Student: How does an antibody grip a mostly helical site where exposed nonpolar side chains lie among charged ones? My target is an RNA-binding protein from Bacteroidota.

Target sequence: MKNTNRSFDAKSLKNILKSFVSQRSLQKGMTNVRVCNAWKDVMGENVFKYTTQIRFSRKTLFIGIKSAALGMELSYKTDIIIKKMNTHLNGDYVNKIIIR

Starting antibody Fv, heavy (HC) and light (LC) variable domains: VH: DVQLQESGPSLVKPSQTLSLTCSVTGDSITSRGWSWIRKFPGNRLEYMGFVSSKGTTYYNPSLKSRISITRDTSKNQYYLDLNSVTTEDTATYYCANLLLDYWGQGTLVTVSA VL: DIVLTQSPATLSVTPGNSVSLSCRASQSISDVLHWYQQKSHESPRLLIKYASDRMSGIPSRFSGSGSGTDFTLSINSVETEDFGMYFCQQSRTLPLTFGGGTKLEIK

Co-folded model of the target and the binder:
């Protein structure tokens, strides 16, 4: 039985690949936003208010905290915070948190 | 809801070790960090150090050779040991959480011959 | 260590009048400064965190301001229950340090 596949037009294949790459880029951008917003949602207003930096790259969340006392408190809880973040996000997005 | 209470001797002789207990209720001592602070005659407050939620410690450099902070998670207590005390260590000693929003009532320890 | 200098050492006031207490840091601590009240035979009570954030249950007559090195605690219309010691405390860097205190007393 012959398979009656239509050949891809070169322009049509290029457009499909551009759409796929664009969708993946949007998902990565949305993932970064979701992770940064999850910090506020998980930690609450009282911690978020004193957070000076939130940056996410390569499954590592970088957090600036203006209080040395609060920063030290949080730095010893990163295992728990990672679990709460990933539960909130429904996936294994965060592997490491660095508090500065 | 979190309550802290200091206990221990009120009188310690020079060169001995001052040993205090902080009993914590309303929270597990593994949930956050816990501190010791003292207030000298004349109202000067000094931050002494903490034990973290994971049991690691920080000591004020002014005390580092003399201070030890430990904990017993089964009793929900943490402890201060201050070695080689002098009369200059006479103070009211407070336990508190690391963020210093919950404090014990304080206990006066006098160092005297 | 960061030195916190409180002034005046003693502040005499007639109830109903308003006062301001000063705390100055030896270097910038951003707004990471907290205010405590301690009455006779009591433990310190946190009034204001991060220069201006009043704790729950603290009367609105208490307010804080400042950033960097200069901080002020203001008490509008002082009440008799407000008399006692007031301390500032910084958490910007370790070791945590306290000011020398201001005694608020009845005139």

Tutor: It has to cover the nonpolar groups without stranding the charges. Numbering sequentially along each chain, the target presents A69, L70, M72, Y50 and Y76 amid K49, K66, E73, K77 and D79. Every structure and binding effect here comes from computation rather than laboratory measurement. Each mutant is compared with the template, the best design so far.

Student: If LC V32→S were built, would it beat the template?

Tutor: Probably not; it is predicted to fall short. In CDR-L1, valine rests against the target's K66 and S67, whereas serine only grazes K66. Losing that nonpolar cover may be the cost, though HC hydrogen bonds also rearrange.

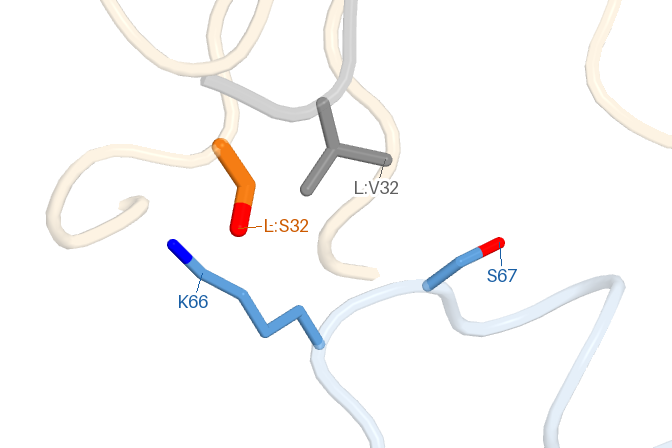
LC V32→S beside target K66 and S67, with the old side chain gray, the new one orange and target residues blue. Dashes in these pictures mark polar contacts in a single prediction; the discussion ignores those that don't recur across predictions.

Student: Does HC L98→M affect binding?

Tutor: It seems to: predicted binding weakens. This CDR-H3 leucine lies against target E73. Methionine also reaches target M72, but HC F50 loses its hold there, so the longer chain may simply displace a useful neighbor.

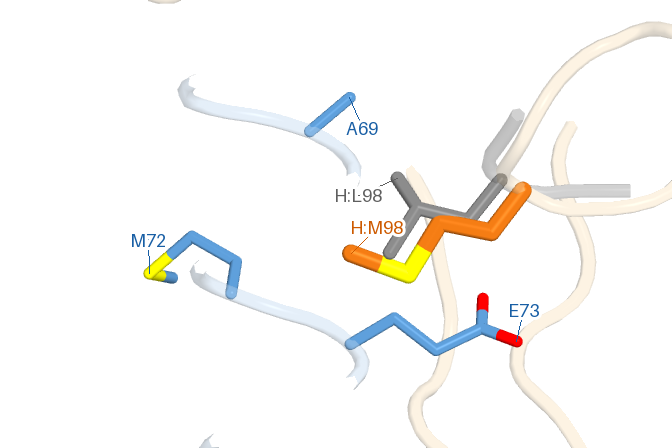
HC L98→M with target A69, M72 and E73.

Student: Would LC L94→M count as affinity maturation?

Tutor: Yes, predicted affinity rises, and this becomes the template. In CDR-L3, leucine only brushes target A68 and M72. The flexible, unbranched methionine settles against M72, which plausibly outweighs HC T56 slipping away from target Y76.

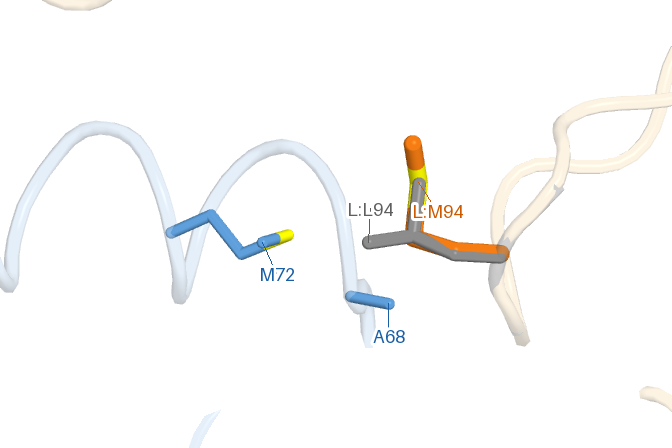
LC L94→M with target A68 and M72.

Student: I can only budget for improvements. Does LC Y50→V qualify?

Tutor: It doesn't; computed binding goes down. The CDR-L2 tyrosine spans the target's Y50, K66 and S67, while valine reaches only the first. LC D53 also loses its hydrogen bond to target Y50. A broad ring seems to suit this spot.

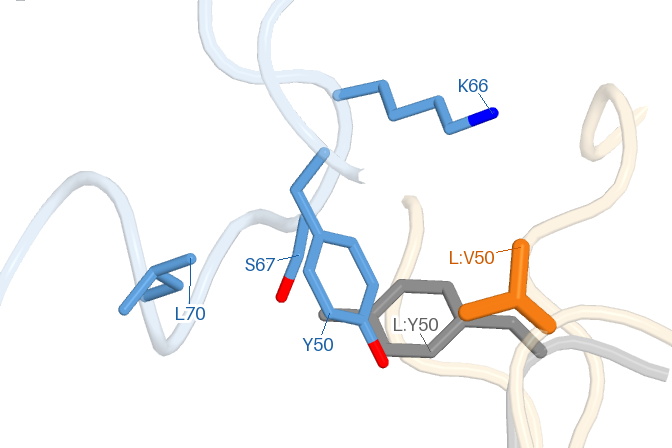
LC Y50→V with target Y50, K66, S67 and L70.

Student: Would LC S91→T outperform the template?

Tutor: Most likely, yes: it is predicted to bind better and is carried forward. Serine in CDR-L3 makes a backbone-to-backbone hydrogen bond with target A68. Threonine keeps it, adds hydrogen bonds to target S67 and nestles against A69. Its extra methyl probably supplies packing while helping to orient the hydroxyl.

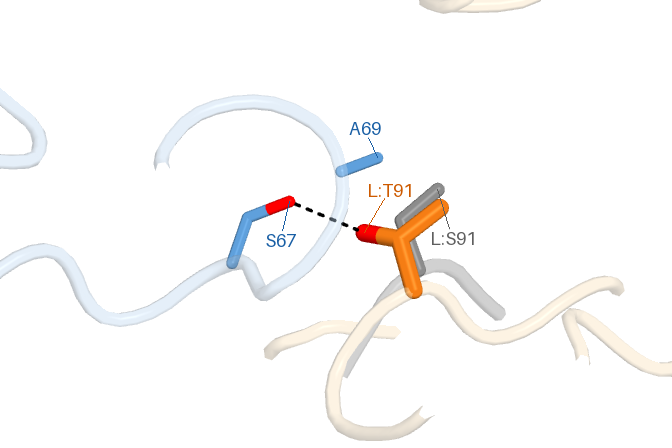
LC S91→T with target S67 and A69.

Student: Tell me whether HC S52→I changes binding.

Tutor: It seems to: modelled binding weakens sharply. Both residues touch target Y76 from CDR-H2, but with isoleucine, HC F50 and HC K54 lose that ring and LC M94 loses target M72. The branched bulk apparently pushes its neighbors off the helix.

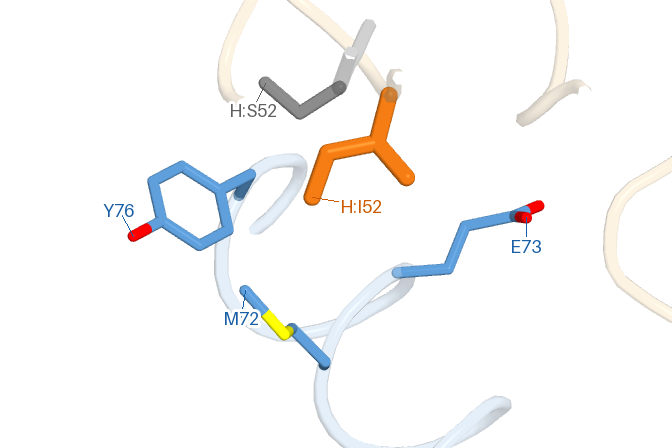
HC S52→I with target M72, E73 and Y76.

Student: Is HC S53→H + LC R92→K an affinity-maturing pair?

Tutor: No, it severely erodes predicted affinity. In CDR-H2, serine only skims target Y76 and K77; histidine leans on both and hydrogen-bonds to the Y76 backbone. In CDR-L3, lysine keeps arginine's charge but loses its hydrogen bond to the backbone of target K66. That loss is a plausible cause, but neither mutation is seen alone.

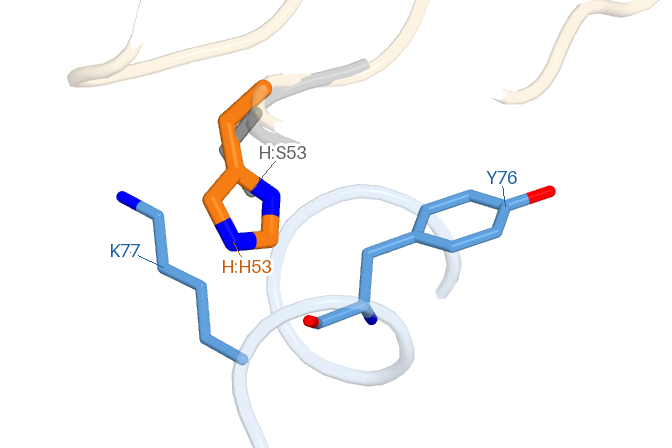
HC S53→H with target Y76 and K77.

Student: Does HC F50→V earn a place in my budget?

Tutor: It doesn't; predicted binding drops. In the template, this CDR-H2 phenylalanine covers target M72 and Y76, whereas valine scarcely reaches M72. HC Y58 and HC L98 pick up contact with M72, but apparently cannot replace a ring bridging both residues.

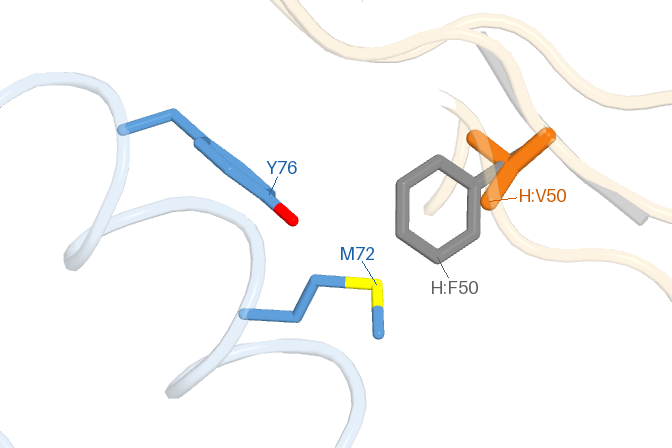
HC F50→V with target M72 and Y76.

Student: Suppose HC G33→A + LC D53→E were built. Would it beat the template?

Tutor: Most likely, yes, according to the prediction, so both mutations enter the template. Alanine in CDR-H1 keeps glycine's backbone hydrogen bond to target E73. Glutamate in CDR-L2 keeps aspartate's salt bridge to target K49 and hydrogen bond to target Y50, and its longer chain now lies against that ring. HC L98 also gains target A69. Added packing with the polar bonds intact may explain the gain, but the credit belongs to the pair.

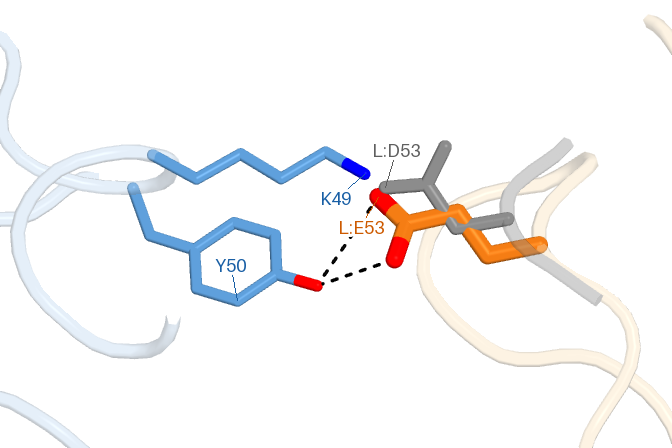
LC D53→E with target K49 and Y50.

Student: Does HC T57→A have any effect on binding?

Tutor: It doesn't appear to in the prediction, so the template stays. Neither threonine nor alanine at this CDR-H2 position makes lasting contact with the target.

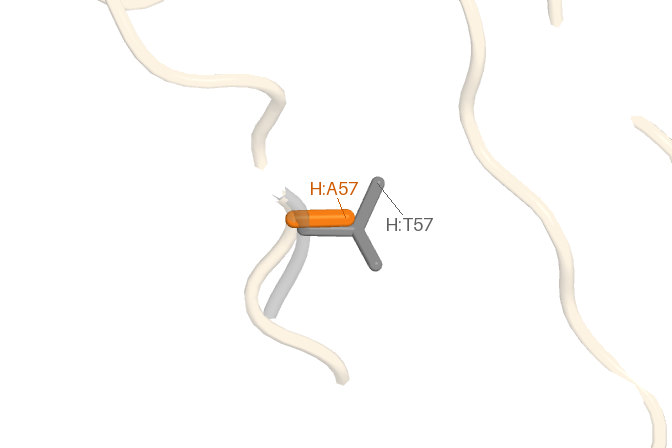
HC T57→A, with no target residue near enough to be drawn.

Student: Would HC S31→Q mature affinity?

Tutor: No, predicted affinity stays flat. This CDR-H1 position hydrogen-bonds to target K77 through backbone in both versions, and the longer side chain finds no new partner.

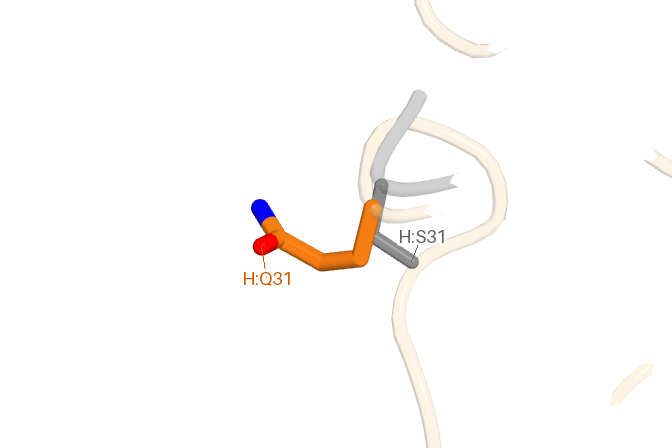
HC S31→Q, with no target residue near enough to be drawn.

Student: On my improvements-only budget, does HC L98→M + LC E53→D qualify?

Tutor: It doesn't; computed binding declines. Methionine again adds target M72, while keeping leucine's contacts with A69 and E73. Aspartate retains the salt bridge to target K49 and the hydrogen bond to target Y50, but gives up packing on that ring. Since the methionine alone was unfavorable earlier, this doesn't establish what the shorter acid costs.

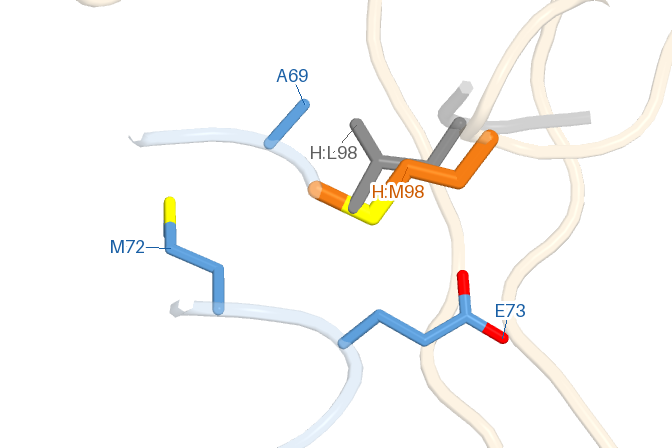
HC L98→M with target A69, M72 and E73.

Student: Would HC T56→A bind better than the template?

Tutor: Probably not; they are predicted to be about even, and the template is kept. This CDR-H2 threonine only grazes target Y76, while alanine sits against it. The new contact seems too minor to matter.

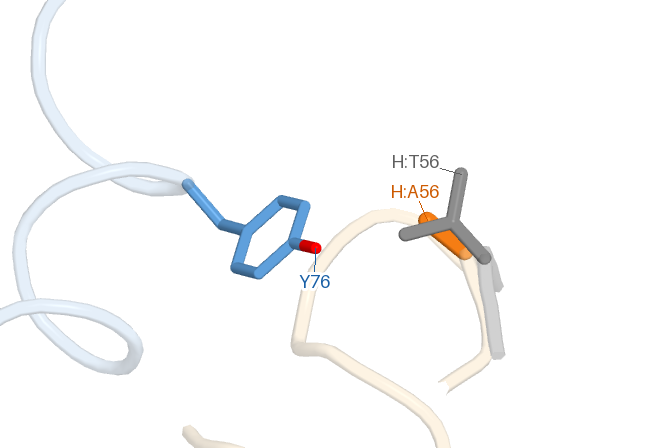
HC T56→A with target Y76.

Student: Tell me whether HC F50→Y + LC Y50→V affects binding.

Tutor: It seems to: predicted binding weakens greatly. The HC tyrosine keeps phenylalanine's packing on target M72 and Y76 and adds a hydrogen bond to Y76. The LC valine again abandons target K66 and S67, and LC E53 loses both its hydrogen bond and its packing with target Y50. Valine alone was harmful before, so it probably contributes; the effect of the added HC hydroxyl is unresolved.

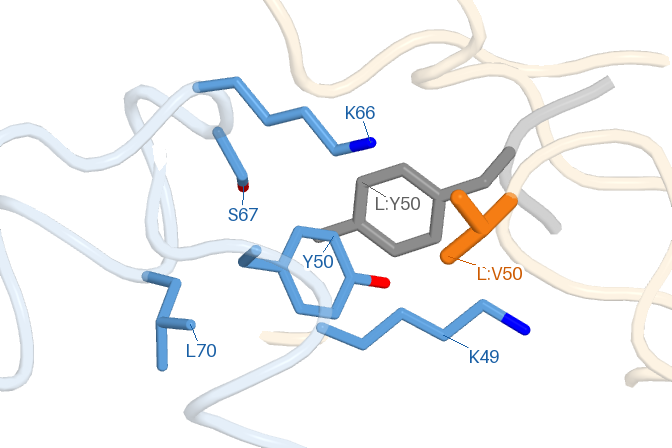
LC Y50→V with target K49, Y50, K66, S67 and L70.

Student: Is LC V32→I an affinity-maturing mutation?

Tutor: No, predicted affinity falls steeply. Isoleucine contacts target K66 and S67 just as valine does, but LC Y50 loses K66 and LC E53 stops packing on target Y50. One extra carbon may crowd this cluster. With serine also unfavorable, the space seems sized for valine.

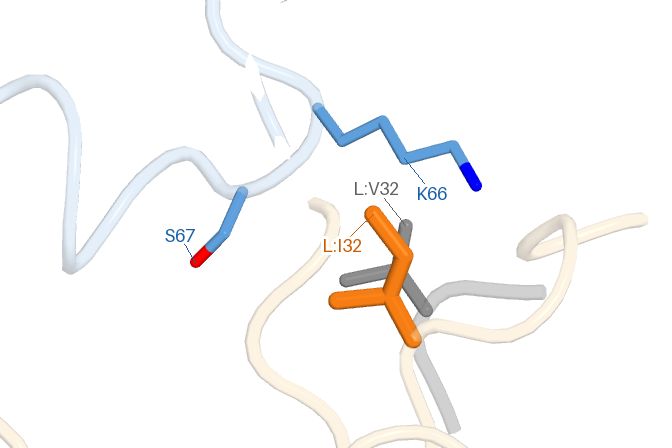
LC V32→I with target K66 and S67.

Student: Should my budget cover LC Y50→N?

Tutor: No; modelled binding goes down a long way. Asparagine touches and hydrogen-bonds to target Y50, but lacks tyrosine's reach to target K66 and S67, and LC E53 loses its grip on target Y50. New backbone hydrogen bonds from LC T91 and LC R92 don't compensate. As with valine, the missing ring is the likely problem.

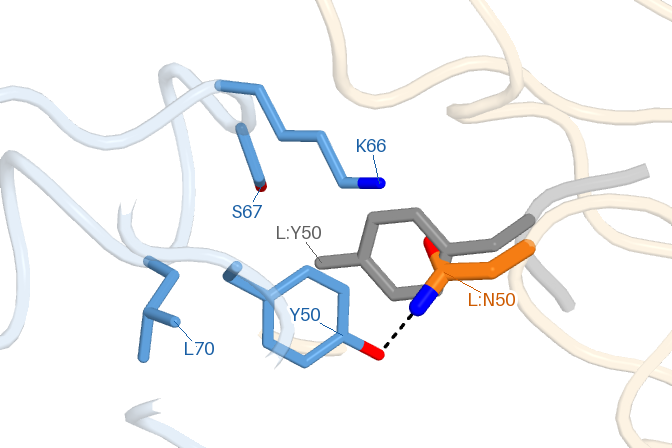
LC Y50→N with target Y50, K66, S67 and L70.

Student: Which design is best overall?

Tutor: The template carrying HC G33→A + LC D53→E + LC S91→T + LC L94→M. It is predicted to bind far better than the start, and its interface is modelled with confidence.

Its sequence: VH: DVQLQESGPSLVKPSQTLSLTCSVTGDSITSRAWSWIRKFPGNRLEYMGFVSSKGTTYYNPSLKSRISITRDTSKNQYYLDLNSVTTEDTATYYCANLLLDYWGQGTLVTVSA VL: DIVLTQSPATLSVTPGNSVSLSCRASQSISDVLHWYQQKSHESPRLLIKYASERMSGIPSRFSGSGSGTDFTLSINSVETEDFGMYFCQQTRTMPLTFGGGTKLEIK

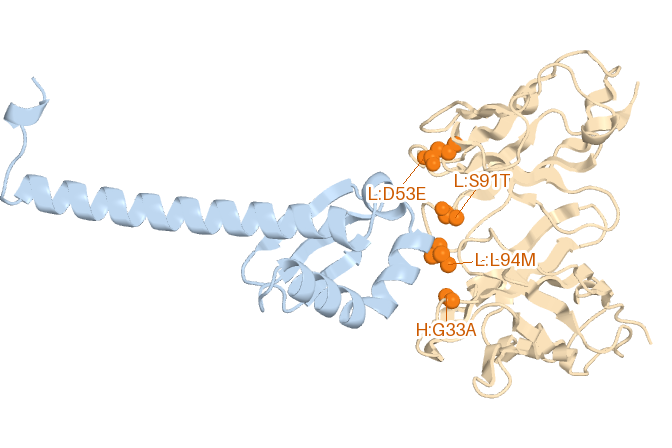
The whole final complex, with the target pale blue, the binder pale orange and side chains that differ from the start as orange spheres.

Student: So what does this target want from a binder?

Tutor: The predictions favor two aromatic platforms: LC Y50 across target Y50, K66 and S67, and HC F50 across target M72 and Y76. Around them they favor closely fitted side chains: valine at LC 32, a small serine at HC 52, methionine at LC 94 against target M72, and leucine at HC 98, which joins HC L99 over target A69.

For polar contacts, the favored design places acids at LC 31 and LC 53 opposite target K66 and K49, threonine at LC 91 by target S67, and arginine at LC 92 on the K66 backbone. HC S31 and HC A33 reach target K77 and E73 through backbone hydrogen bonds, while the substitutions tried at HC 31, 56 and 57 make little predicted difference.

The predictions argue against shrinking either ring, changing the size of LC V32, adding bulk at HC 52 or putting methionine at HC 98. They favor modest additions that extend the packing while leaving the main neighboring contacts in place.